The target is a bacterial DUF192 domain-containing protein, with this sequence: MHRFSVEVMRTDADRSRGLMYRRSMAADHGMLFDFERTEPVSMWMKNTYLSLDMLFIRADGLIARIAAETEPLSTAIIPSGEPVLAVLELNAGTAARLGLRTGDRVEHPLFRKGR

Its binding site is mostly loop, with a helical edge running from D12 to S16. The loops offer nonpolar surfaces at P40, W44, I77 and P79, charges at E39 and K46, and backbone available for hydrogen bonding at S42.

The binder is a nanobody, which starts from this sequence: EVQLVESGGGLVQPGGSLRLSCAASGFSLSLYGAIHWVRRAPGKGEELVARIILIDGDTYYADSVKGRFTISADISKNTAYLQMNSLRVEDTAVYYCARLNGYGPSDDSIDYLLHWGQGTLVTVSS

In silico complex, binder last:
Amino acid sequence: MHRFSVEVMRTDADRSRGLMYRRSMAADHGMLFDFERTEPVSMWMKNTYLSLDMLFIRADGLIARIAAETEPLSTAIIPSGEPVLAVLELNAGTAARLGLRTGDRVEHPLFRKGR
Amino acid sequence: EVQLVESGGGLVQPGGSLRLSCAASGFSLSLYGAIHWVRRAPGKGEELVARIILIDGDTYYADSVKGRFTISADISKNTAYLQMNSLRVEDTAVYYCARLNGYGPSDDSIDYLLHWGQGTLVTVSS
């Protein structure tokens, strides 16, 4: 079990900004994007200086995909590969250091049955 | 509900102009990357024509339309546009607007485009 303090991005404006322009994030912090519906989603690194690990998370809380050590400032899309509800962004290398894998469960109130 | 509704198609002579509109509802155009115009000509597959990245206005155009088509958006009206000038017979197609859920454009493949409008027919003929 690994604990992170997350900022939850729910509004269209919050999701658009994300971690853009940020120069640092604490090692135990993350940003949780709530897309509100279970659909295929895409992410990118536009205007984002921090390299990140992106965890694509299904509505049941299971990690569907990990995009590790994303390229800063890239505008290439990073797709979920399957329908997901949310994306958790962590500092690059966190997934490898903690041994996070697809199929691992993320515990958060967002991941409740019926969403 | 996320919806995209195209309008503005019609019959036009070669060399003419049309402006297509894509009215969005259920999400804000200001936030989720790009709106794409894709066309399907008779007997052909889908072709990405243009897209605009809404947060900063960055654009892409297919080589076949560069210099003739202009994509834009009016965030206050939640609407994207495709201005089509110097139209040619080969521009005849059904034009769709589409987007991904989330961030970024889908410049290399339309397979990631999730939300599509119903399409609007553009016929370029004498």

Residues are numbered sequentially along each chain, without an antibody numbering scheme. Initially, CDR1 lies against the target's helical edge, CDR2 meets target W44 and K46, and CDR3 reaches across the site, pairing its backbone with target S42. Structures and outcomes alike come from computer prediction, with no assay behind them. Each round mutates the binder and compares the result with the working design, meaning the best one so far.

Round 1. D to Y at position 56 and L to S at position 100, applied to this binder, yield a looser predicted binder. Binder D56 forms a salt bridge with target K46, and binder L100 rests against target I77. The variant has no reliable predicted placement. Losing either the charge pair or the hydrophobic contact could be responsible.

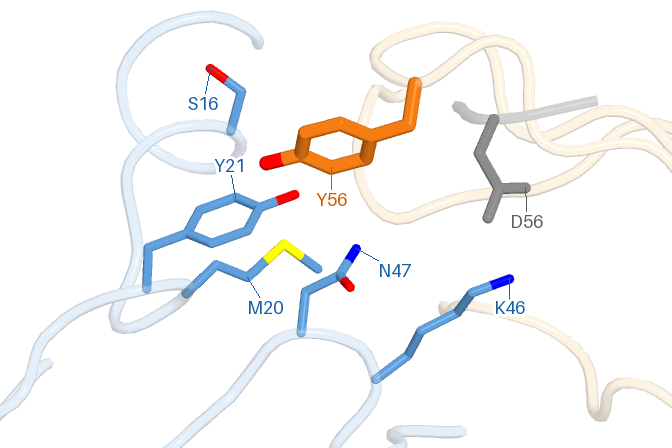
D to Y at position 56 near target M20, K46 and N47, with the old side chain gray, the new one orange and target residues blue. Dashes in these pictures mark polar contacts in a single prediction; the text follows the consensus of the predictions, so the two can differ.

Round 2. G to H at position 102 with L to K at position 114 destabilizes the modelled complex. Binder G102 grazes target F35 and S42, while binder L114 lies against target E39 and P40. Lysine might seem a natural partner for that glutamate, but the variant cannot be placed with confidence, so no salt bridge can be claimed.

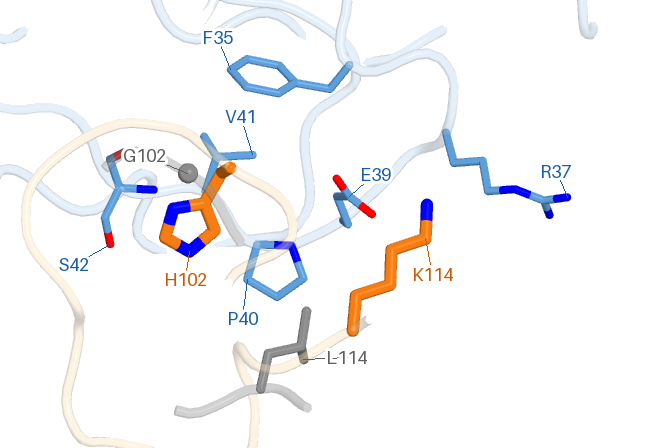
G to H at position 102 and L to K at position 114, with target F35, E39, P40 and S42.

Round 3. There is reason to expect that L to R at position 31 with G to Y at position 104 makes binding weaker. Binder L31 covers target D12, A13 and S16, and binder G104 skims target W44 and I77. Both replacements are bulkier and may crowd the interface, although the new arrangement is uncertain.

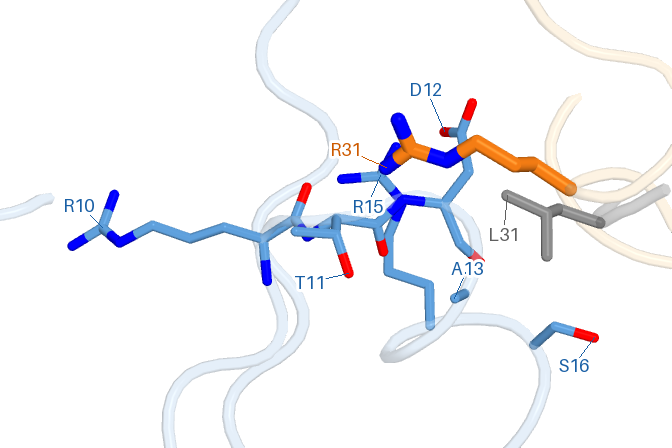
L to R at position 31, laid onto the earlier design's pose beside target D12, A13 and S16.

Round 4. All told, the variant with L to F at position 31 is predicted to bind more weakly. Leucine's fit against the target helix gives way to an uncertain binding mode. Both side chains are hydrophobic, so shape is the likelier difficulty: in this sequence background, a rigid ring may be harder to accommodate.

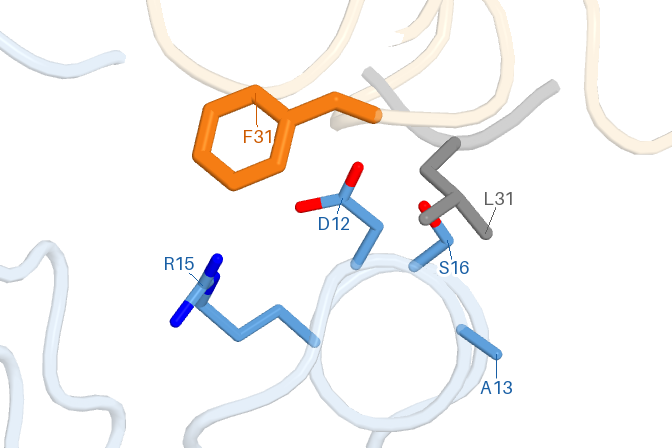
L to F at position 31, with target D12, A13, R15 and S16.

Round 5. Applying L to N at position 100 and G to F at position 104 yields a looser binder in the prediction. No dependable pose emerges. Asparagine is a poorer chemical match than leucine for target I77, and phenylalanine needs room where glycine only brushes target W44 and I77. Either could contribute.

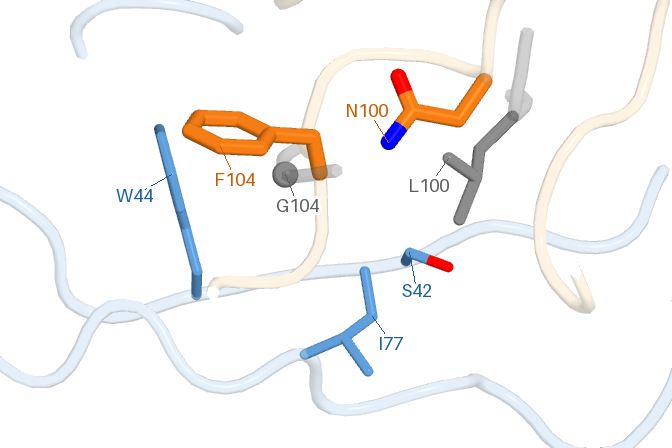
G to F at position 104 and L to N at position 100, with target S42, W44 and I77.

Round 6. The computed outcome of I to V at position 55 with G to F at position 102 is a less stable complex. Binder I55 leans on target K46, and valine shortens its reach. Phenylalanine adds bulk near target F35 and S42. With the variant's placement unresolved, these remain possible causes only.

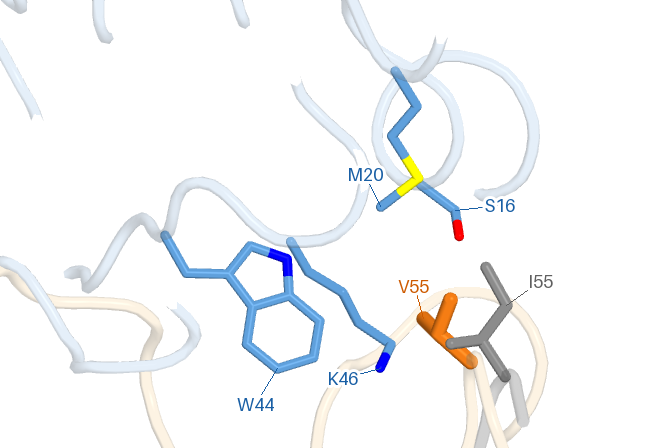
I to V at position 55, laid onto the earlier design's pose near target M20, W44 and K46.

Round 7. There is reason to expect that S to N at position 106 weakens binding. Binder S106 has no consistent contact with the target, and the variant lacks a trustworthy pose, so contacts do not explain this result. An effect on the shape of CDR3 is one possibility.

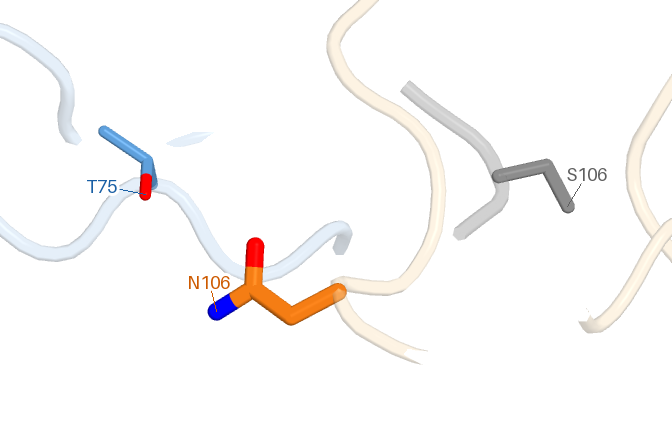
S to N at position 106, laid onto the earlier design's pose near target T75.

Round 8. The variant with L to T at position 31 and G to R at position 102 binds more weakly in the model. Its orientation on the target is unclear. Threonine offers the target helix less nonpolar surface, and arginine may be too large beside target F35 and S42. The starting sequence remains the working design.

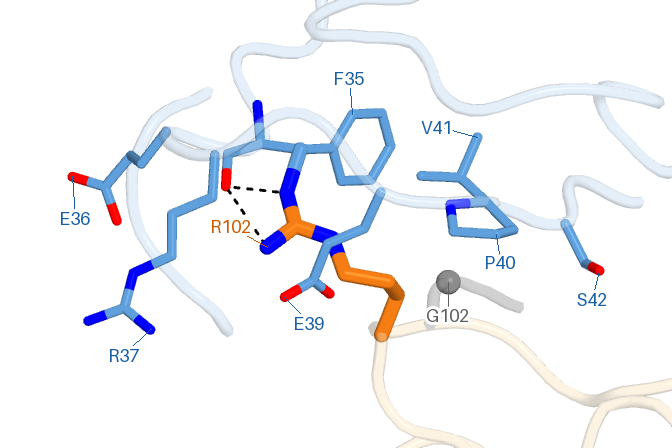
G to R at position 102, with target F35, E39 and S42.

Round 9. P to M at position 105 yields a tighter predicted binder. Proline sits against target W44, whereas methionine makes only glancing contact with target W44, T75 and I77. A hydrogen bond from the backbone of binder Y103 to target S42 also disappears. The contacts thus offer little explanation, but removing proline frees a backbone NH and may let CDR3 settle more comfortably. This mutation enters the working design.

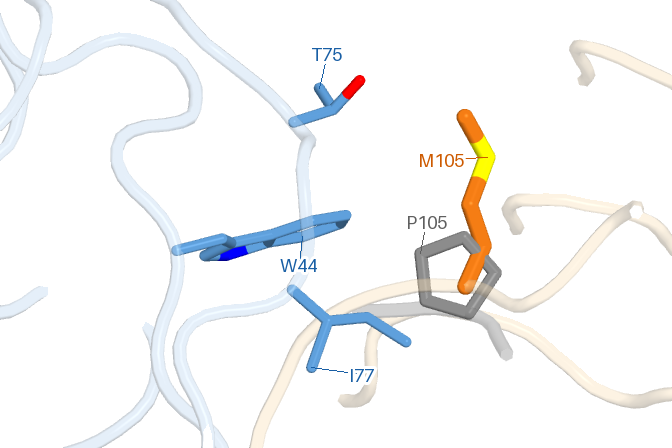
P to M at position 105, with target W44, T75 and I77.

Round 10. L to F at position 31 with L to F at position 114 stabilizes the modelled complex, and both are kept. Binder F31 still lies on target D12 and A13, though its backbone no longer bonds to target S16. Binder F114 takes over the contact with target E39 and P40, and binder M105 gains a backbone pairing with target T75.

Aromatic rings often stack well on proline, which may favor F114. Recall that F31 alone fares worse in round 4. The background now includes M105, however, so that comparison cannot assign the gain to F114.

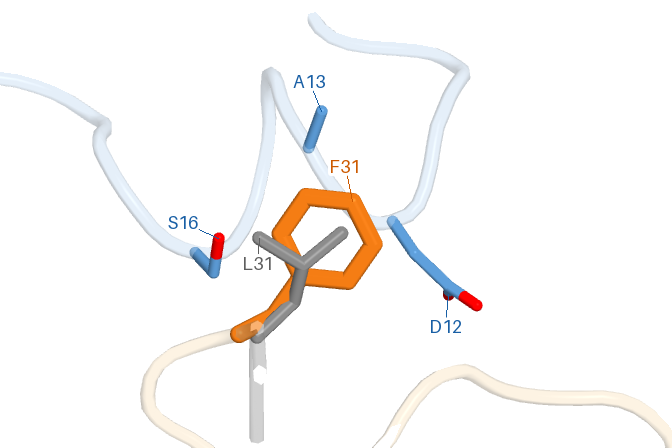
L to F at position 31, with target D12, A13 and S16.

Round 11. There is reason to expect that M to N at position 105 with Y to G at position 112 makes binding much weaker. Binder M105 now rests on target W44 and T75, and binder Y112 covers target I77 and P79. The variant finds no convincing placement, plausibly because two substantial packing surfaces go at once.

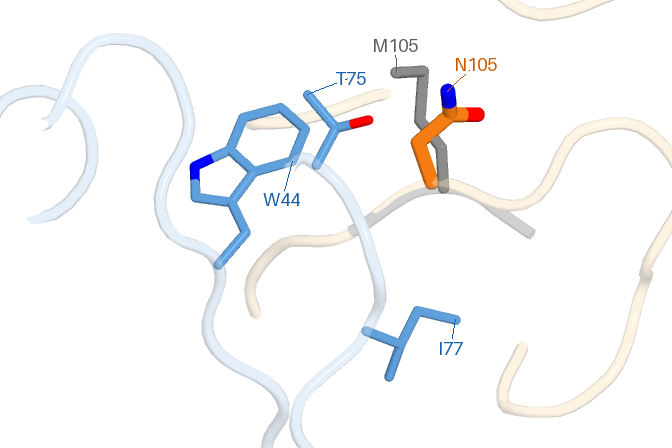
M to N at position 105, with target W44, T75 and I77.

Round 12. All told, the variant with N to I at position 101 and Y to L at position 103 is predicted to bind more weakly. Both positions keep their backbone pairing with target S42. Isoleucine touches target E39 and V41 but cannot make asparagine's hydrogen bonds to E39 and the P40 backbone. Leucine still meets target S16, M43 and W44, but loses R15 and tyrosine's bond to the S16 backbone.

Binder M105 also leaves target T75, and binder F114 leaves target E39. The inference is that nonpolar contact does not make up for these directed bonds.

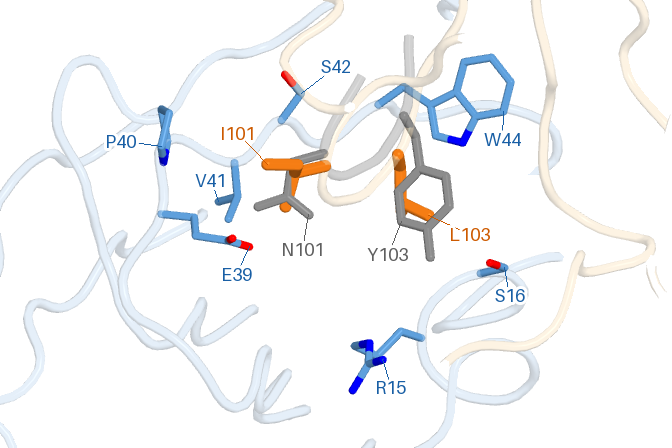
Y to L at position 103 and N to I at position 101, with target S16, E39, S42 and W44.

Round 13. L to S at position 100, applied alone, yields a looser predicted binder. Serine trades leucine's contact with target I77 for a hydrogen bond to target S42. Further bonds appear from the binder's Y103 backbone to target S42 and from binder H115 to target E39. Covering I77 seems to be worth more, perhaps because polar groups must give up bonds to water before bonding to each other.

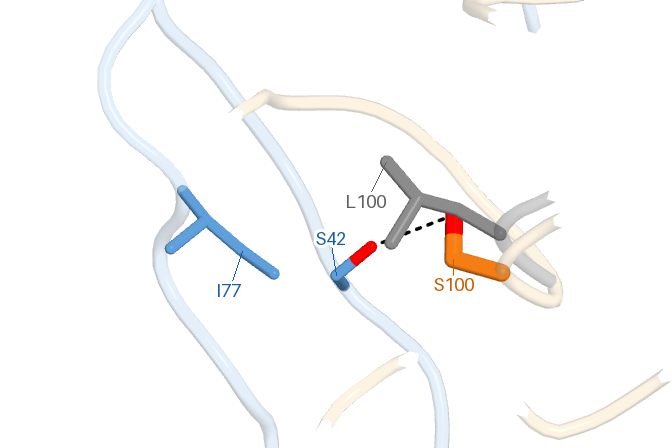
L to S at position 100, with target S42 and I77.

Round 14. The computed outcome of F to Y at position 31 with D to N at position 56 is a destabilized complex. Tyrosine keeps target D12 and A13 and adds contact with S16. Neutral asparagine loses the salt bridge and scarcely reaches target K46. The missing charge is a plausible cause, consistent with round 1, though neither round isolates it.

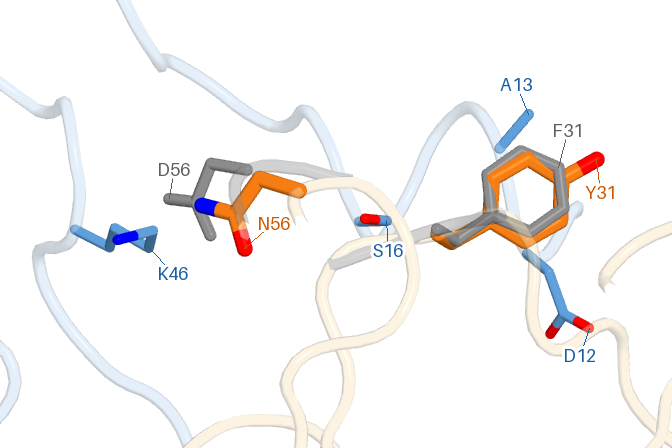
F to Y at position 31 and D to N at position 56, with target D12, A13, S16 and K46.

Round 15. There is reason to expect that G to Y at position 104 with Y to R at position 112 makes binding far weaker. The variant cannot be positioned reliably. Tyrosine may crowd the spot where glycine skims target W44, T75 and I77, while arginine brings charge to the nonpolar target patch at I77 and P79.

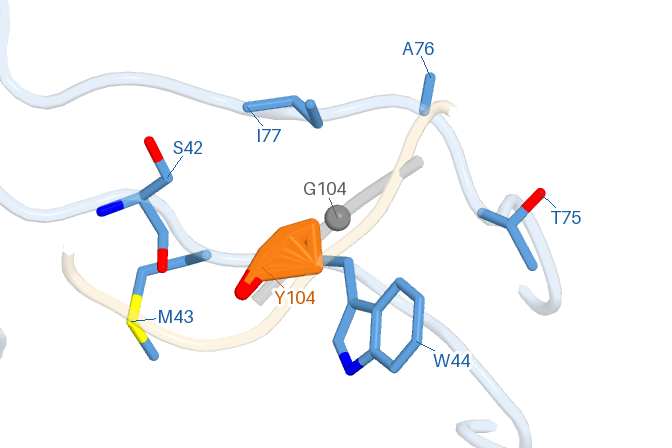
G to Y at position 104, with target W44, T75 and I77.

Round 16. All told, the variant with Y to F at position 32 and M to V at position 105 is predicted to bind far more strongly, and it becomes the working design. Binder residue 32 leaves target S16 and M20 and only brushes D12. Valine gives up methionine's packing on target W44 and T75 but keeps the backbone bond to T75.

The new contacts lie elsewhere: binder I55 settles against target M20 and K46, and the backbone of binder Y103 regains its bond to target S42. Removing the hydroxyl may let CDR2 approach, and beta-branched valine may steady CDR3, but the two effects cannot be separated.

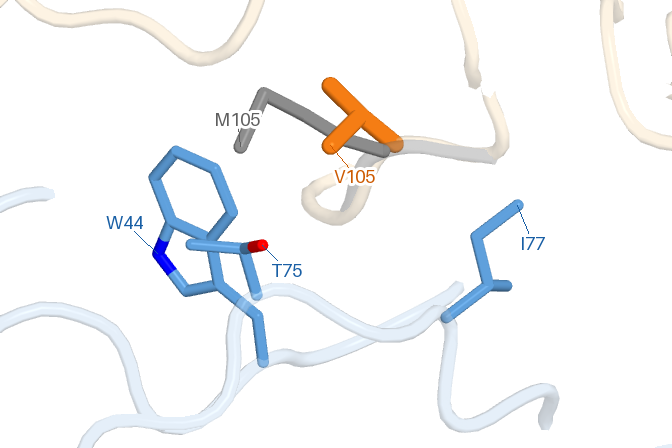
M to V at position 105, with target W44, T75 and I77.

Round 17. Applying G to I at position 33 and S to V at position 106 yields a much looser predicted binder. Glycine lightly touches target W44, and serine target I77, whereas neither replacement holds a lasting contact. Binder F32 moves onto target M20 and K46, while binder I55 loses both and binder I53 loses K46. Added bulk may rearrange the loops at the expense of CDR2.

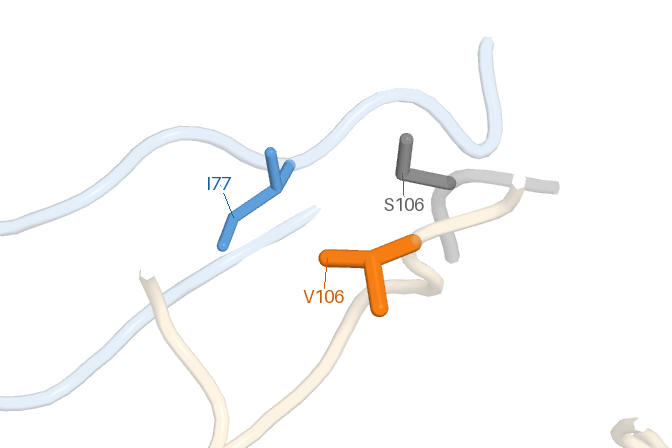
S to V at position 106, with target I77.

Round 18. N to H at position 101 with G to S at position 102 greatly destabilizes the modelled complex. Binder N101 bonds to target E39 and to the backbones of P40 and S42, with binder G102 just grazing S42. No credible pose remains. Histidine may not reproduce asparagine's bonding geometry, and even serine may restrict a backbone shape that glycine permits.

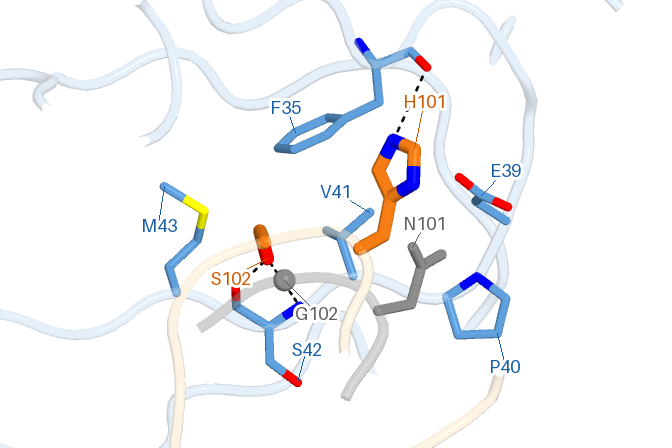
N to H at position 101 and G to S at position 102, with target E39, P40 and S42.

The best design overall comes from round 16 and is predicted to bind far more strongly than the start, with a confidently modelled interface. It carries L to F at position 31, Y to F at position 32, P to V at position 105 and L to F at position 114.

Its sequence is: EVQLVESGGGLVQPGGSLRLSCAASGFSLSFFGAIHWVRRAPGKGEELVARIILIDGDTYYADSVKGRFTISADISKNTAYLQMNSLRVEDTAVYYCARLNGYGVSDDSIDYLFHWGQGTLVTVSS

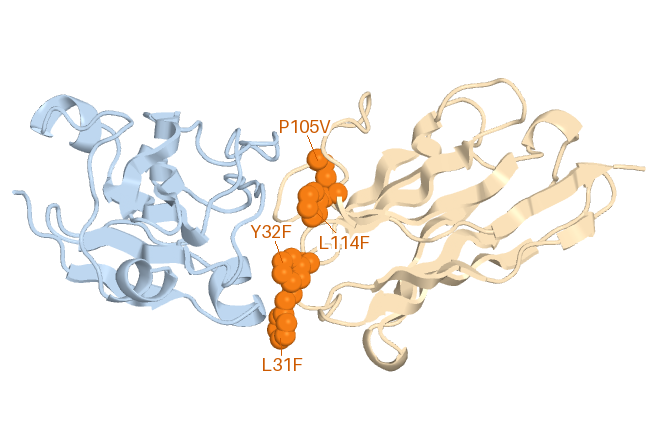
The whole final complex, with the target pale blue, the binder pale orange and side chains that differ from the start as orange spheres.

For this target, the predictions favor a binder whose CDR3 pairs its backbone with target S42 through positions 101 and 103, and with target T75 through position 105. They favor asparagine at 101 to bond with target E39 and P40, and tyrosine at 103 to cover target M43 and W44 while reaching the S16 backbone. At 105, methionine improves on proline, and the best design has valine.

Around this core, the preferred binder residues are largely hydrophobic: L100 and Y112 over target I77, F114 on target P40, F31 on the target helix, and I53 and I55 across target W44, K46 and M20. Binder D56 supplies a negative charge for target K46. The phenylalanines at 31, 32 and 114 are supported only in combination with other mutations.

The predictions argue against serine at binder position 100 and asparagine at 106. With less certainty, since the mutations come in pairs, they also argue against neutralizing position 56, removing the ring at 112, or replacing the glycines at 33, 102 and 104.